Mutating a nanobody against a bacterial glycosyltransferase

The target is N-acetylglucosaminyldiphosphoundecaprenol N-acetyl-beta-D-mannosaminyltransferase from Eubacteriales, or possibly one domain of it. Every structure and binding outcome here is a computed prediction, not a measurement.

Target sequence: MFTKLLKYNVFNGSKMELMEYIEKFPKVNIVSGNPEVLYNGLKDNLLLTSFTASRSVIIPDGIGTLLASKIVKVPIKEKIAGIEIMEDVIKKCSRENKPIYLLGAKQETLEGCKENLKRKYPEVNIAGSHNGYFDLENCEDIVCDIKESNAYALFVAMGAPKQDIFIARNMDILPCRVYMGVGGSFDVLAGKTKRAPKWMIELGLEWLYRVCKEPYRIKRLSSIPKFLLKVAEYNKK

Starting nanobody (VHH): QVQLQESGGGLVQAGGSLRLSCAVSGISVSTADMYWYRQAPGKQRELVAIINSAGFIYYADSAKGRFTISRDNTKNTVYLQMDNLKPEDTAVYYCNAVAAPDEYWGQGTQVTVSS

Predicted starting complex, target first:
Amino acid sequence: MFTKLLKYNVFNGSKMELMEYIEKFPKVNIVSGNPEVLYNGLKDNLLLTSFTASRSVIIPDGIGTLLASKIVKVPIKEKIAGIEIMEDVIKKCSRENKPIYLLGAKQETLEGCKENLKRKYPEVNIAGSHNGYFDLENCEDIVCDIKESNAYALFVAMGAPKQDIFIARNMDILPCRVYMGVGGSFDVLAGKTKRAPKWMIELGLEWLYRVCKEPYRIKRLSSIPKFLLKVAEYNKK
Amino acid sequence: QVQLQESGGGLVQAGGSLRLSCAVSGISVSTADMYWYRQAPGKQRELVAIINSAGFIYYADSAKGRFTISRDNTKNTVYLQMDNLKPEDTAVYYCNAVAAPDEYWGQGTQVTVSS
Repeated sequence: MFTKLLKYNVFNGSKMELMEYIEKFPKVNIVSGNPEVLYNGLKDNLLLTSFTASRSVIIPDGIGTLLASKIVKVPIKEKIAGIEIMEDVIKKCSRENKPIYLLGAKQETLEGCKENLKRKYPEVNIAGSHNGYFDLENCEDIVCDIKESNAYALFVAMGAPKQDIFIARNMDILPCRVYMGVGGSFDVLAGKTKRAPKWMIELGLEWLYRVCKEPYRIKRLSSIPKFLLKVAEYNKK
Repeated sequence: QVQLQESGGGLVQAGGSLRLSCAVSGISVSTADMYWYRQAPGKQRELVAIINSAGFIYYADSAKGRFTISRDNTKNTVYLQMDNLKPEDTAVYYCNAVAAPDEYWGQGTQVTVSS
């Protein structure tokens, strides 16, 4: 059910198996296991301890992670995109009348994301939200707002590493059951960034589509070779 | 039944040292994620240090260089050695254990640092 990449255990199963697995946890951190996120974890002890904690589940979110699994000869059988898991959790929360909290993005994007989610999932209960423009060192008001919302699931869209640091620092004092850093998913859900065509996603080309649409993502591409080199070096030993 | 019992708190002058202990029964400290938290009056509980089940250690900025987390598998106990204590370290210190899917808390031990 897991493939070991460097110091991490990355989930190796279907989306259905993942959804069943996370239901066993009273609290779970669903970590987007793409090369950038995992490489950042090697450089920050808080992130490393969070991502390797027993209640963290690292999903194989990206082609670089799948390539790494082939290098270690324990291939991940199914890519799991973070935005798809986010929507699956939201769909489940809507059916079960469980509230969600949306933290991140700029205010316009956040409002568009909320509007589109309500249209797609009419029963969704968005118990609270806050834009992502705040100081991680002075966010007690935001943490209190999340507590008072009684949200079941917290989605954090502030980019790596900021979103993962927020979760790692606050998960134990927050009452939410599901925690997930979702990067640019609010932009996609708000309609500001379209998801790649289905054929590109199935061919592992979503990264290329995103770079073409958002050229500032090109610096994230450098994480893939760095991550793969680290995996290859670790595997030789 | 799992129990976490903190001890070793007390009153100490600034610059002094204390060693907190978290004695654990019902689960093994070697297979759990072990945390120290603290909560000063009127403040939210904050993370101090981690020694997780994979053996990785983290310290909050306020603790780094002054505090040391460790565990003794034979006594099934986790320690927090606190050196060069400052008045702002005054808080109730809590031990927390996560053996997923389960989570356990101790009742806390008071640390008071006088100037």

Numbering runs sequentially along each chain. In the starting model, the binder's CDR2 lies along a target helix: Ile50 rests on Thr49, Asn52 hydrogen-bonds to Thr49 and Thr52, Phe56 meets Leu48, Thr52 and nearby Lys7, and Tyr58 covers Asn45, Leu46 and Thr49. In the adjoining target loop, Ser54 hydrogen-bonds to the binder's Asp33 (CDR1) and Ala100 (CDR3), while Arg55 forms a salt bridge with Glu103 (CDR3). The binder's framework also takes part, with Tyr37 and Trp105 on the target's Asp172, Gln44 on Glu140 and Val143, and Arg45 on Ile173.

All mutations are in the binder, and each mutant is compared with its parent, the best design so far.

1. Does D33S, in CDR1, push predicted affinity up or down? Result: Down, sharply. The parent's Asp33 packs on the target's Ala53 and hydrogen-bonds to both the backbone and side chain of Ser54. With serine, the binder cannot be placed reliably. The shorter, uncharged side chain probably cannot stand in for the carboxylate.

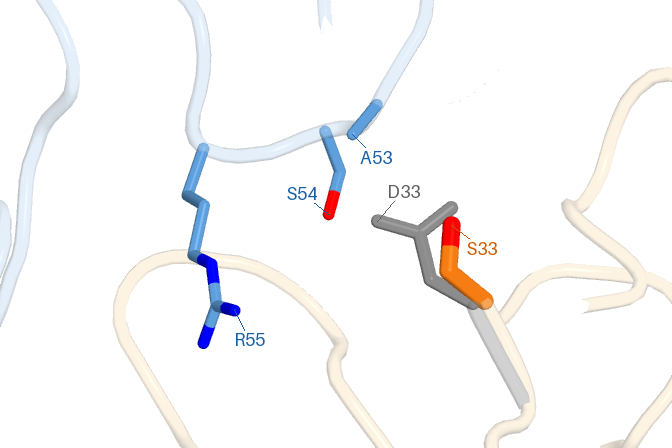
D33S laid onto the parent's pose beside the target's Ala53, Ser54 and Arg55, with the old side chain gray, the new one orange and target residues blue. Here and below, any dashes link polar atoms that lie close in one sampled model; some don't hold up in repeat predictions, and the text doesn't count them.

2. What is the predicted binding outcome of Y58Q, in CDR2? Result: No meaningful shift, so the parent stays. Glutamine keeps tyrosine's packing on the target's Leu46 and Thr49 but leaves Asn45. The binder's Ile57 backbone now hydrogen-bonds to Asn45 and Phe56 reaches Thr49, while Gln44 lets go of Glu140 and Val143. These gains and losses may cancel.

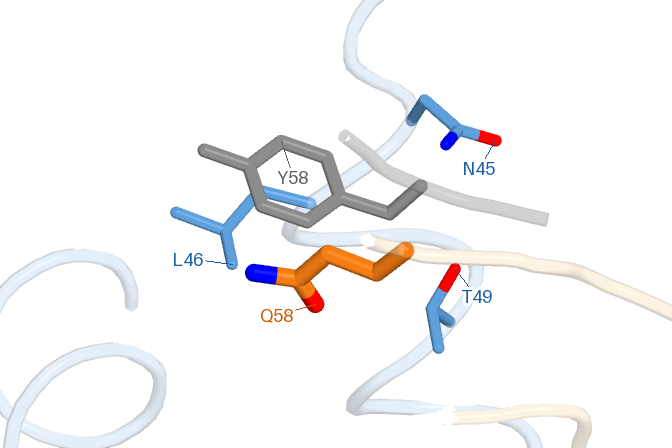
Y58Q with the target's Asn45, Leu46 and Thr49.

3. Is the mutant with I50W and S53P, both in CDR2, predicted to bind better, worse or the same as the parent? Result: Worse. Ile50 packs on the target's Thr49 and Ser53 grazes Ser54, but the mutant has no dependable pose. Tryptophan could crowd the helix, or proline could distort CDR2; their effects cannot be separated.

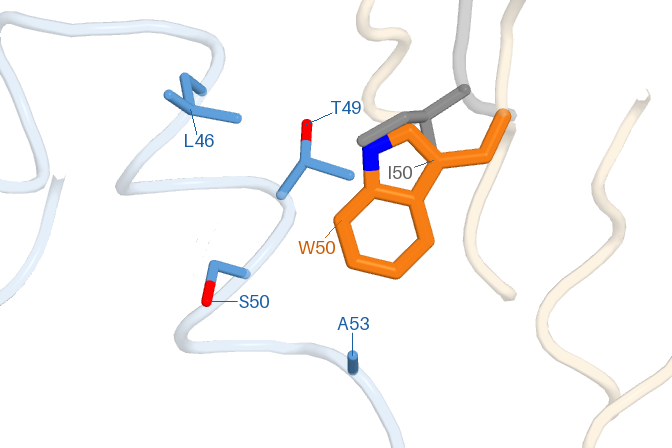
I50W with the target's Leu46, Thr49, Ser50 and Ala53.

4. Is N52D, in CDR2, a help, a hindrance or neither for predicted binding? Result: A major hindrance. Asn52 hydrogen-bonds to the target's Thr49 backbone and to Thr52, and with aspartate the binder's position becomes uncertain. Aspartate is about the same size but trades a hydrogen-bond donor for a negative charge, which suggests that the amide matters.

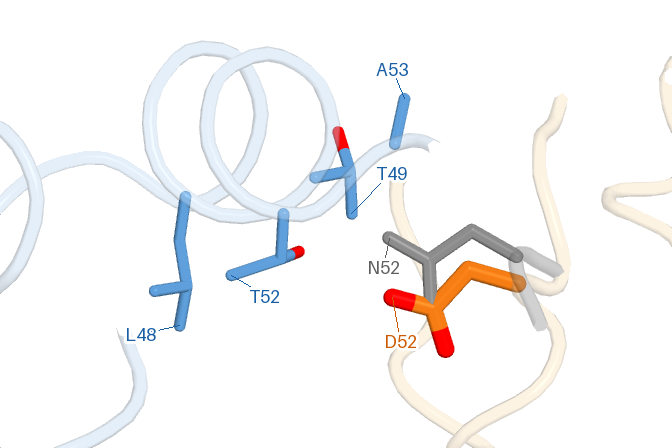
N52D laid onto the parent's pose, with the target's Leu48, Thr49, Thr52 and Ala53.

5. Would P101L, in CDR3, be expected to bind less well than the parent? Result: No, far better, and this mutant becomes the parent. Proline only brushes the target's Lys24, Phe25 and Pro26, and leucine is similarly light on Lys24, Pro26 and Arg55. Nearby, the backbones of the binder's Ala99 and Ala100 gain hydrogen bonds to Arg55, and Ser53 gains one to Ser54, although Gln44 and Arg45 lose some framework contacts. Leucine may let CDR3 settle into a better shape against Arg55.

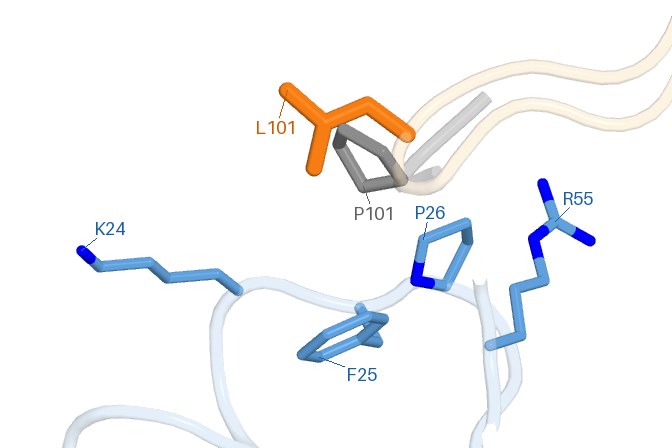
P101L with the target's Lys24, Phe25, Pro26 and Arg55.

6. What happens to predicted binding with A99P, in CDR3? Result: It gets much weaker. The Ala99 backbone hydrogen-bonds to the target's Arg55, whereas proline merely skims Ser54. The binder's Ala100 and Asp102 also lose backbone bonds to Arg55, and Ser53 loses its bond to Ser54. New contacts, including a salt bridge from Glu103 to the target's Lys27, do not compensate. Proline's ring restricts the backbone and probably reshapes the loop.

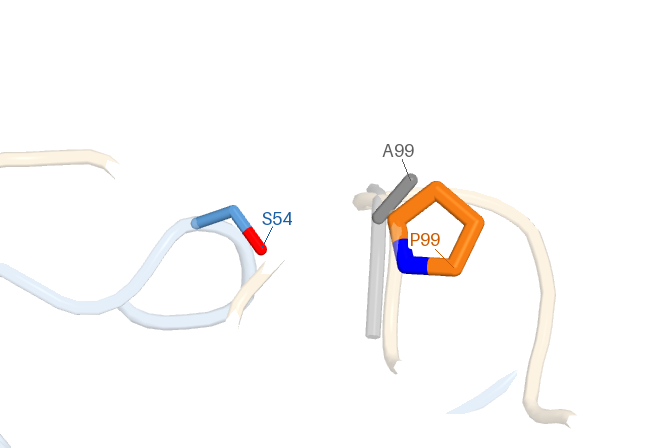
A99P with the target's Ser54.

7. Does L101N move modelled affinity up or down? Result: Down. Like leucine, asparagine sits at the fringe of the target's Lys24, Pro26 and Arg55, so the contacts do not explain the drop. A polar amide may suit this spot less well than leucine's nonpolar tip.

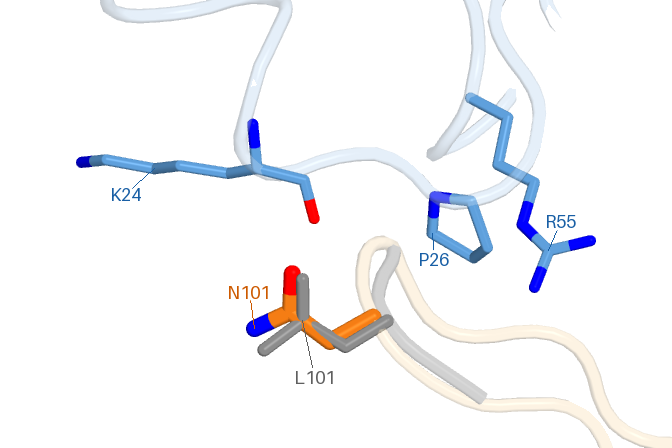
L101N with the target's Lys24, Pro26 and Arg55.

8. What is the computed binding outcome of D102Y, in CDR3? Result: An improvement, and it is carried forward alongside Leu101. Asp102 hydrogen-bonds through its backbone to the target's Arg55, while tyrosine makes no consistent target contact in this mutant. The contacts leave the gain unexplained, though a change in the loop's charge or preferred shape could contribute.

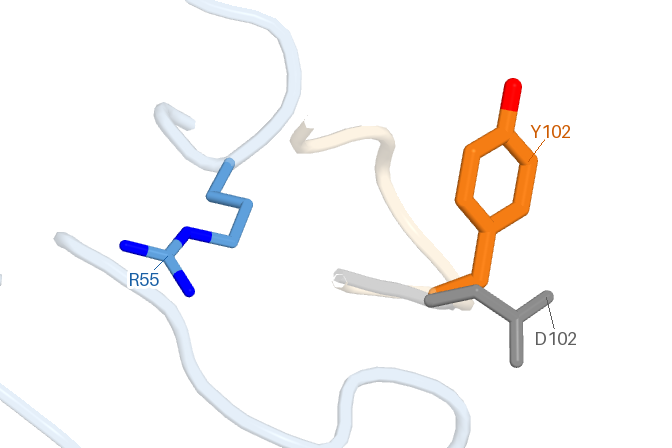
D102Y with the target's Arg55.

9. Is the N52S mutant expected to bind better, worse or the same as the parent? Result: Far worse. Asn52 packs on the target's Thr49 and hydrogen-bonds to its backbone and to Thr52; the serine mutant finds no convincing pose. Serine can donate a hydrogen bond but is shorter. Taken with N52D, this suggests that the site needs both the reach and the chemistry of asparagine.

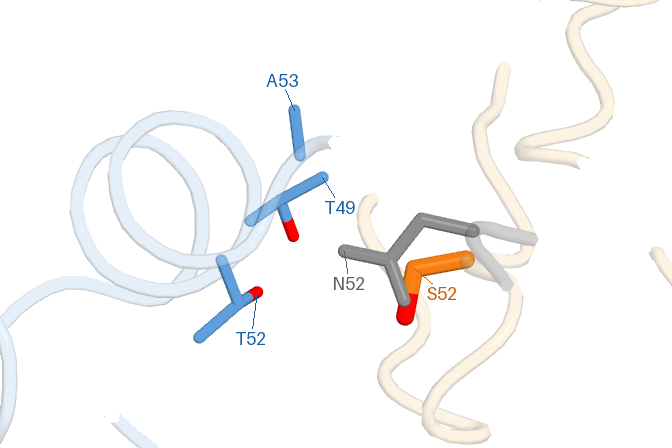
N52S with the target's Thr49, Thr52 and Ala53.

10. Are D33Y in CDR1 and L101W in CDR3 together a help, a hindrance or neither for modelled binding? Result: A severe hindrance. In the parent, Asp33 hydrogen-bonds to the target's Ser54 and Leu101 packs on Lys24. With large aromatics at both positions, no reliable complex emerges. Losing the carboxylate is a plausible cause, given D33S, but tryptophan may contribute too.

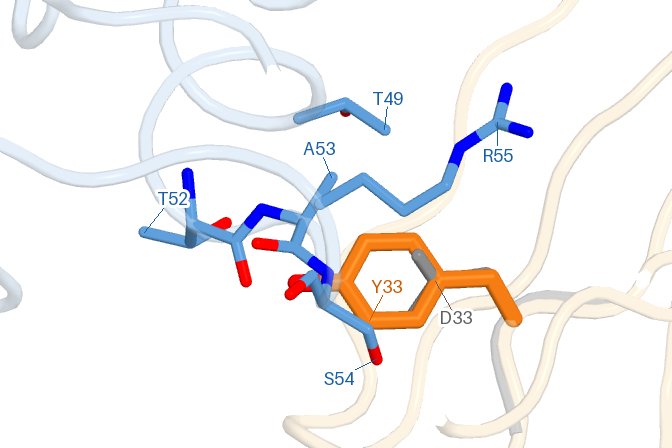
D33Y laid onto the parent's pose, with the target's Thr49, Thr52, Ala53, Ser54 and Arg55.

11. Would L101I be predicted to bind less well than the parent? Result: Yes, much less well. Isoleucine extends leucine's packing on the target's Lys24 to Phe25 and Pro26. The binder's Ala100 gains a backbone bond to Ser54 but leaves Phe25, and Ser53 loses its bond to Ser54. Wider nonpolar contact is evidently not enough. Isoleucine branches next to the backbone, which may disfavor the loop shape that leucine allows.

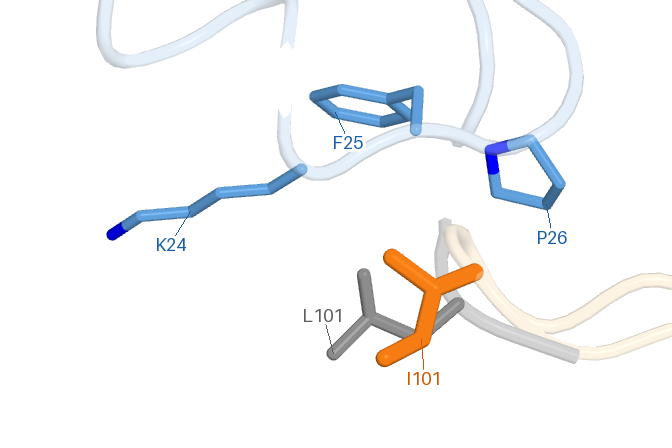
L101I with the target's Lys24, Phe25 and Pro26.

12. What happens to expected binding with Y58Q, now that the parent carries Leu101 and Tyr102? Result: It weakens. Glutamine again keeps tyrosine's packing on the target's Leu46 and Thr49, and this time hydrogen-bonds to the Asn45 backbone. Ile57 and Phe56 make the same gains as before, but the binder's Tyr37 comes off Asp172 and Ser53 loses its bond to Ser54. Those losses may be why a mutation that is neutral in one parent is costly in another.

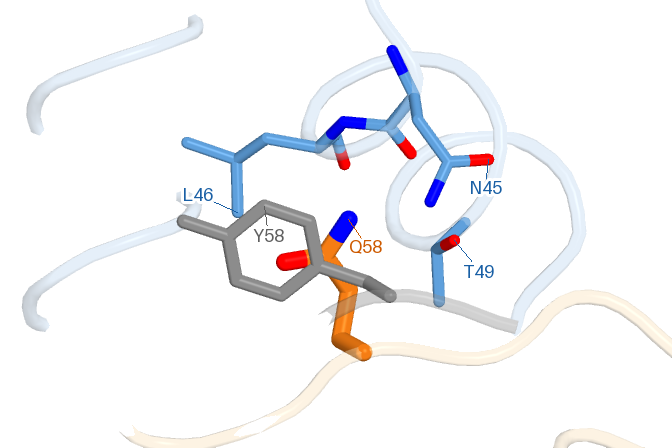
Y58Q with the target's Asn45, Leu46 and Thr49.

13. Does Y58L send predicted affinity up or down? Result: Neither, it seems, and Tyr58 stays. Of tyrosine's partners on the target helix, leucine packs only on Leu46. The binder's Ile57 backbone picks up Asn45, and Tyr37 loses its packing on Asp172 but keeps the hydrogen bond. An aromatic ring appears dispensable at position 58.

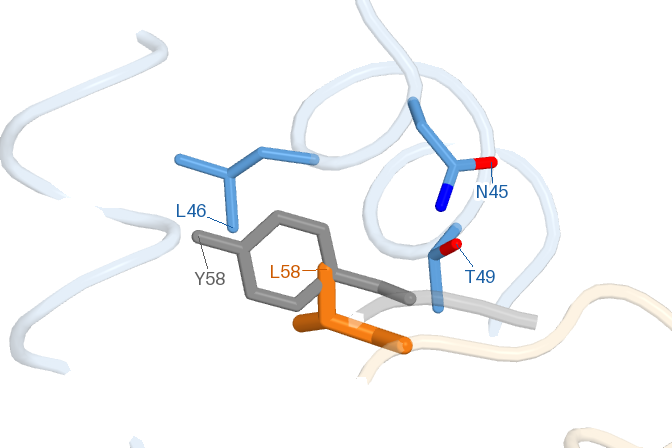
Y58L with the target's Asn45, Leu46 and Thr49.

14. What is the modelled binding outcome of A99E with L101P, both in CDR3? Result: A large reduction. Ala99 lightly touches the target's Ser54 and Arg55, while glutamate brushes only Ser54, forming no salt bridge with Arg55. Proline packs on Lys24, as leucine does. The binder's Ala100 gains contact with Ser54, and Ser53 loses its bond there. Restoring proline plausibly undoes the earlier gain from leucine, but glutamate's share is unknown.

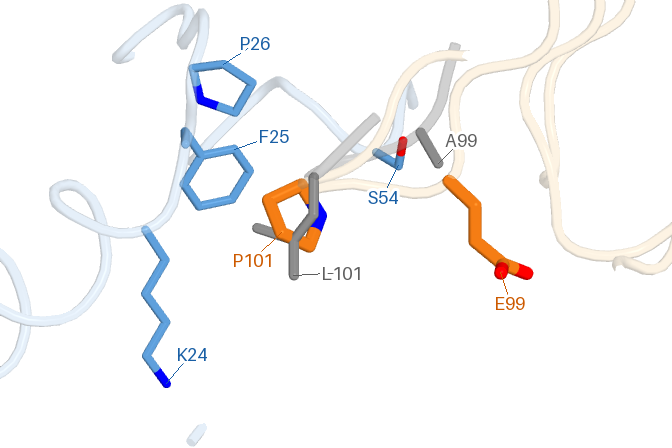
L101P and A99E with the target's Lys24, Phe25, Pro26 and Ser54.

15. Is the mutant with I50N in CDR2 and E103Q in CDR3 computed to bind better, worse or the same as the parent? Result: Better, and both mutations are carried forward. Asn50 only grazes the target's Thr49, on which isoleucine packs. Gln103 replaces glutamate's salt bridge to Arg55 with hydrogen bonds to Lys27, Arg55 and the Asp172 backbone, and also packs on Asp172. The binder's Gln44 and Arg45 regain framework packing, while Asp33, Ser53 and Ala100 each give up some contact. Glu103 lies near the like charge of Asp172 in the starting model, so a neutral amide may fit better between acidic and basic neighbors. Neither mutation is tested alone, so neither can take the credit.

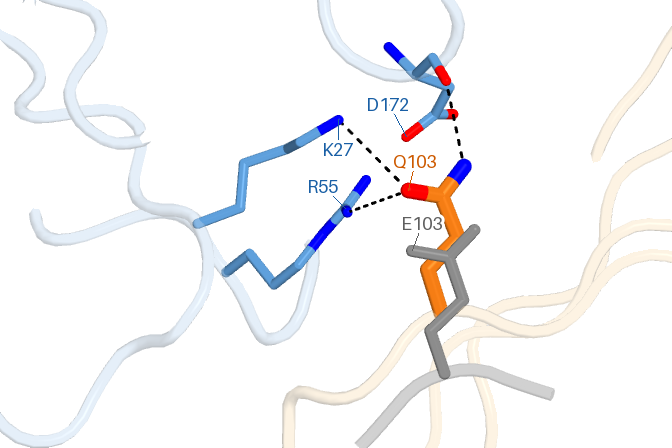
E103Q with the target's Lys27, Arg55 and Asp172.

16. Is Y58W a help, a hindrance or neither for expected binding? Result: A strong hindrance, so the parent stays. Tryptophan packs on the target's Asn45, Leu46 and Thr49, just as tyrosine does, and the contacts offer no explanation. Since the smaller leucine and glutamine cost less in earlier parents, the bulkier ring may fit poorly against the helix.

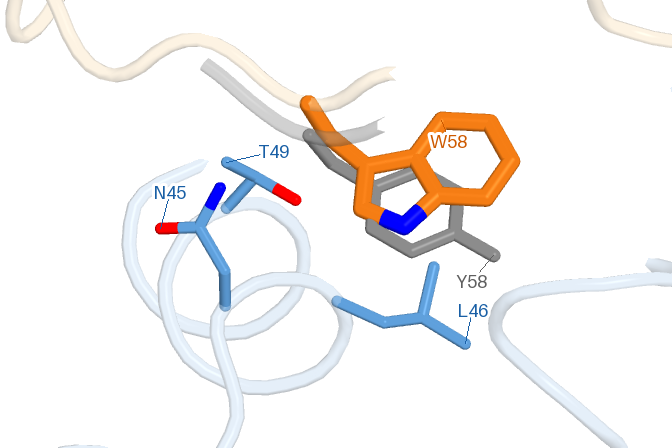
Y58W with the target's Asn45, Leu46 and Thr49.

The best design overall is mutant 15, carrying I50N, P101L, D102Y and E103Q. It is predicted to bind far better than the starting nanobody, and its interface is modelled with confidence.

Final sequence: QVQLQESGGGLVQAGGSLRLSCAVSGISVSTADMYWYRQAPGKQRELVANINSAGFIYYADSAKGRFTISRDNTKNTVYLQMDNLKPEDTAVYYCNAVAALYQYWGQGTQVTVSS

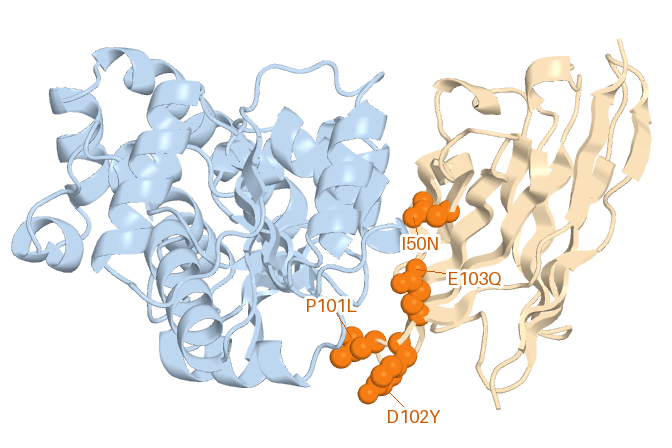
The whole final complex, with the target pale blue, the binder pale orange and side chains that differ from the start as orange spheres.

What does this target want from a binder? The predictions favor precise polar anchors: aspartate at binder position 33 for the target's Ser54, and asparagine at 52 for Thr49 and Thr52. Along the same helix, they favor keeping Phe56 and having tyrosine or leucine at 58. The binder's Tyr37, Gln44, Arg45 and Trp105, never mutated here, supply framework contact around the target's Glu140, Val143, Asp172 and Ile173.

In CDR3, the predictions favor alanine at 99, leucine at 101 and tyrosine at 102. In the final model, Leu101 packs on the target's Lys24, Phe25 and Pro26, Tyr102 on Pro26, and Val98 on Arg55. Glutamine at 103, linking Lys27, Arg55 and Asp172, is favored in combination with asparagine at 50.

The predictions argue against replacing Asp33 or Asn52, against proline at 99, against proline, asparagine or isoleucine at 101, and against tryptophan at 58, where glutamine also brings no benefit.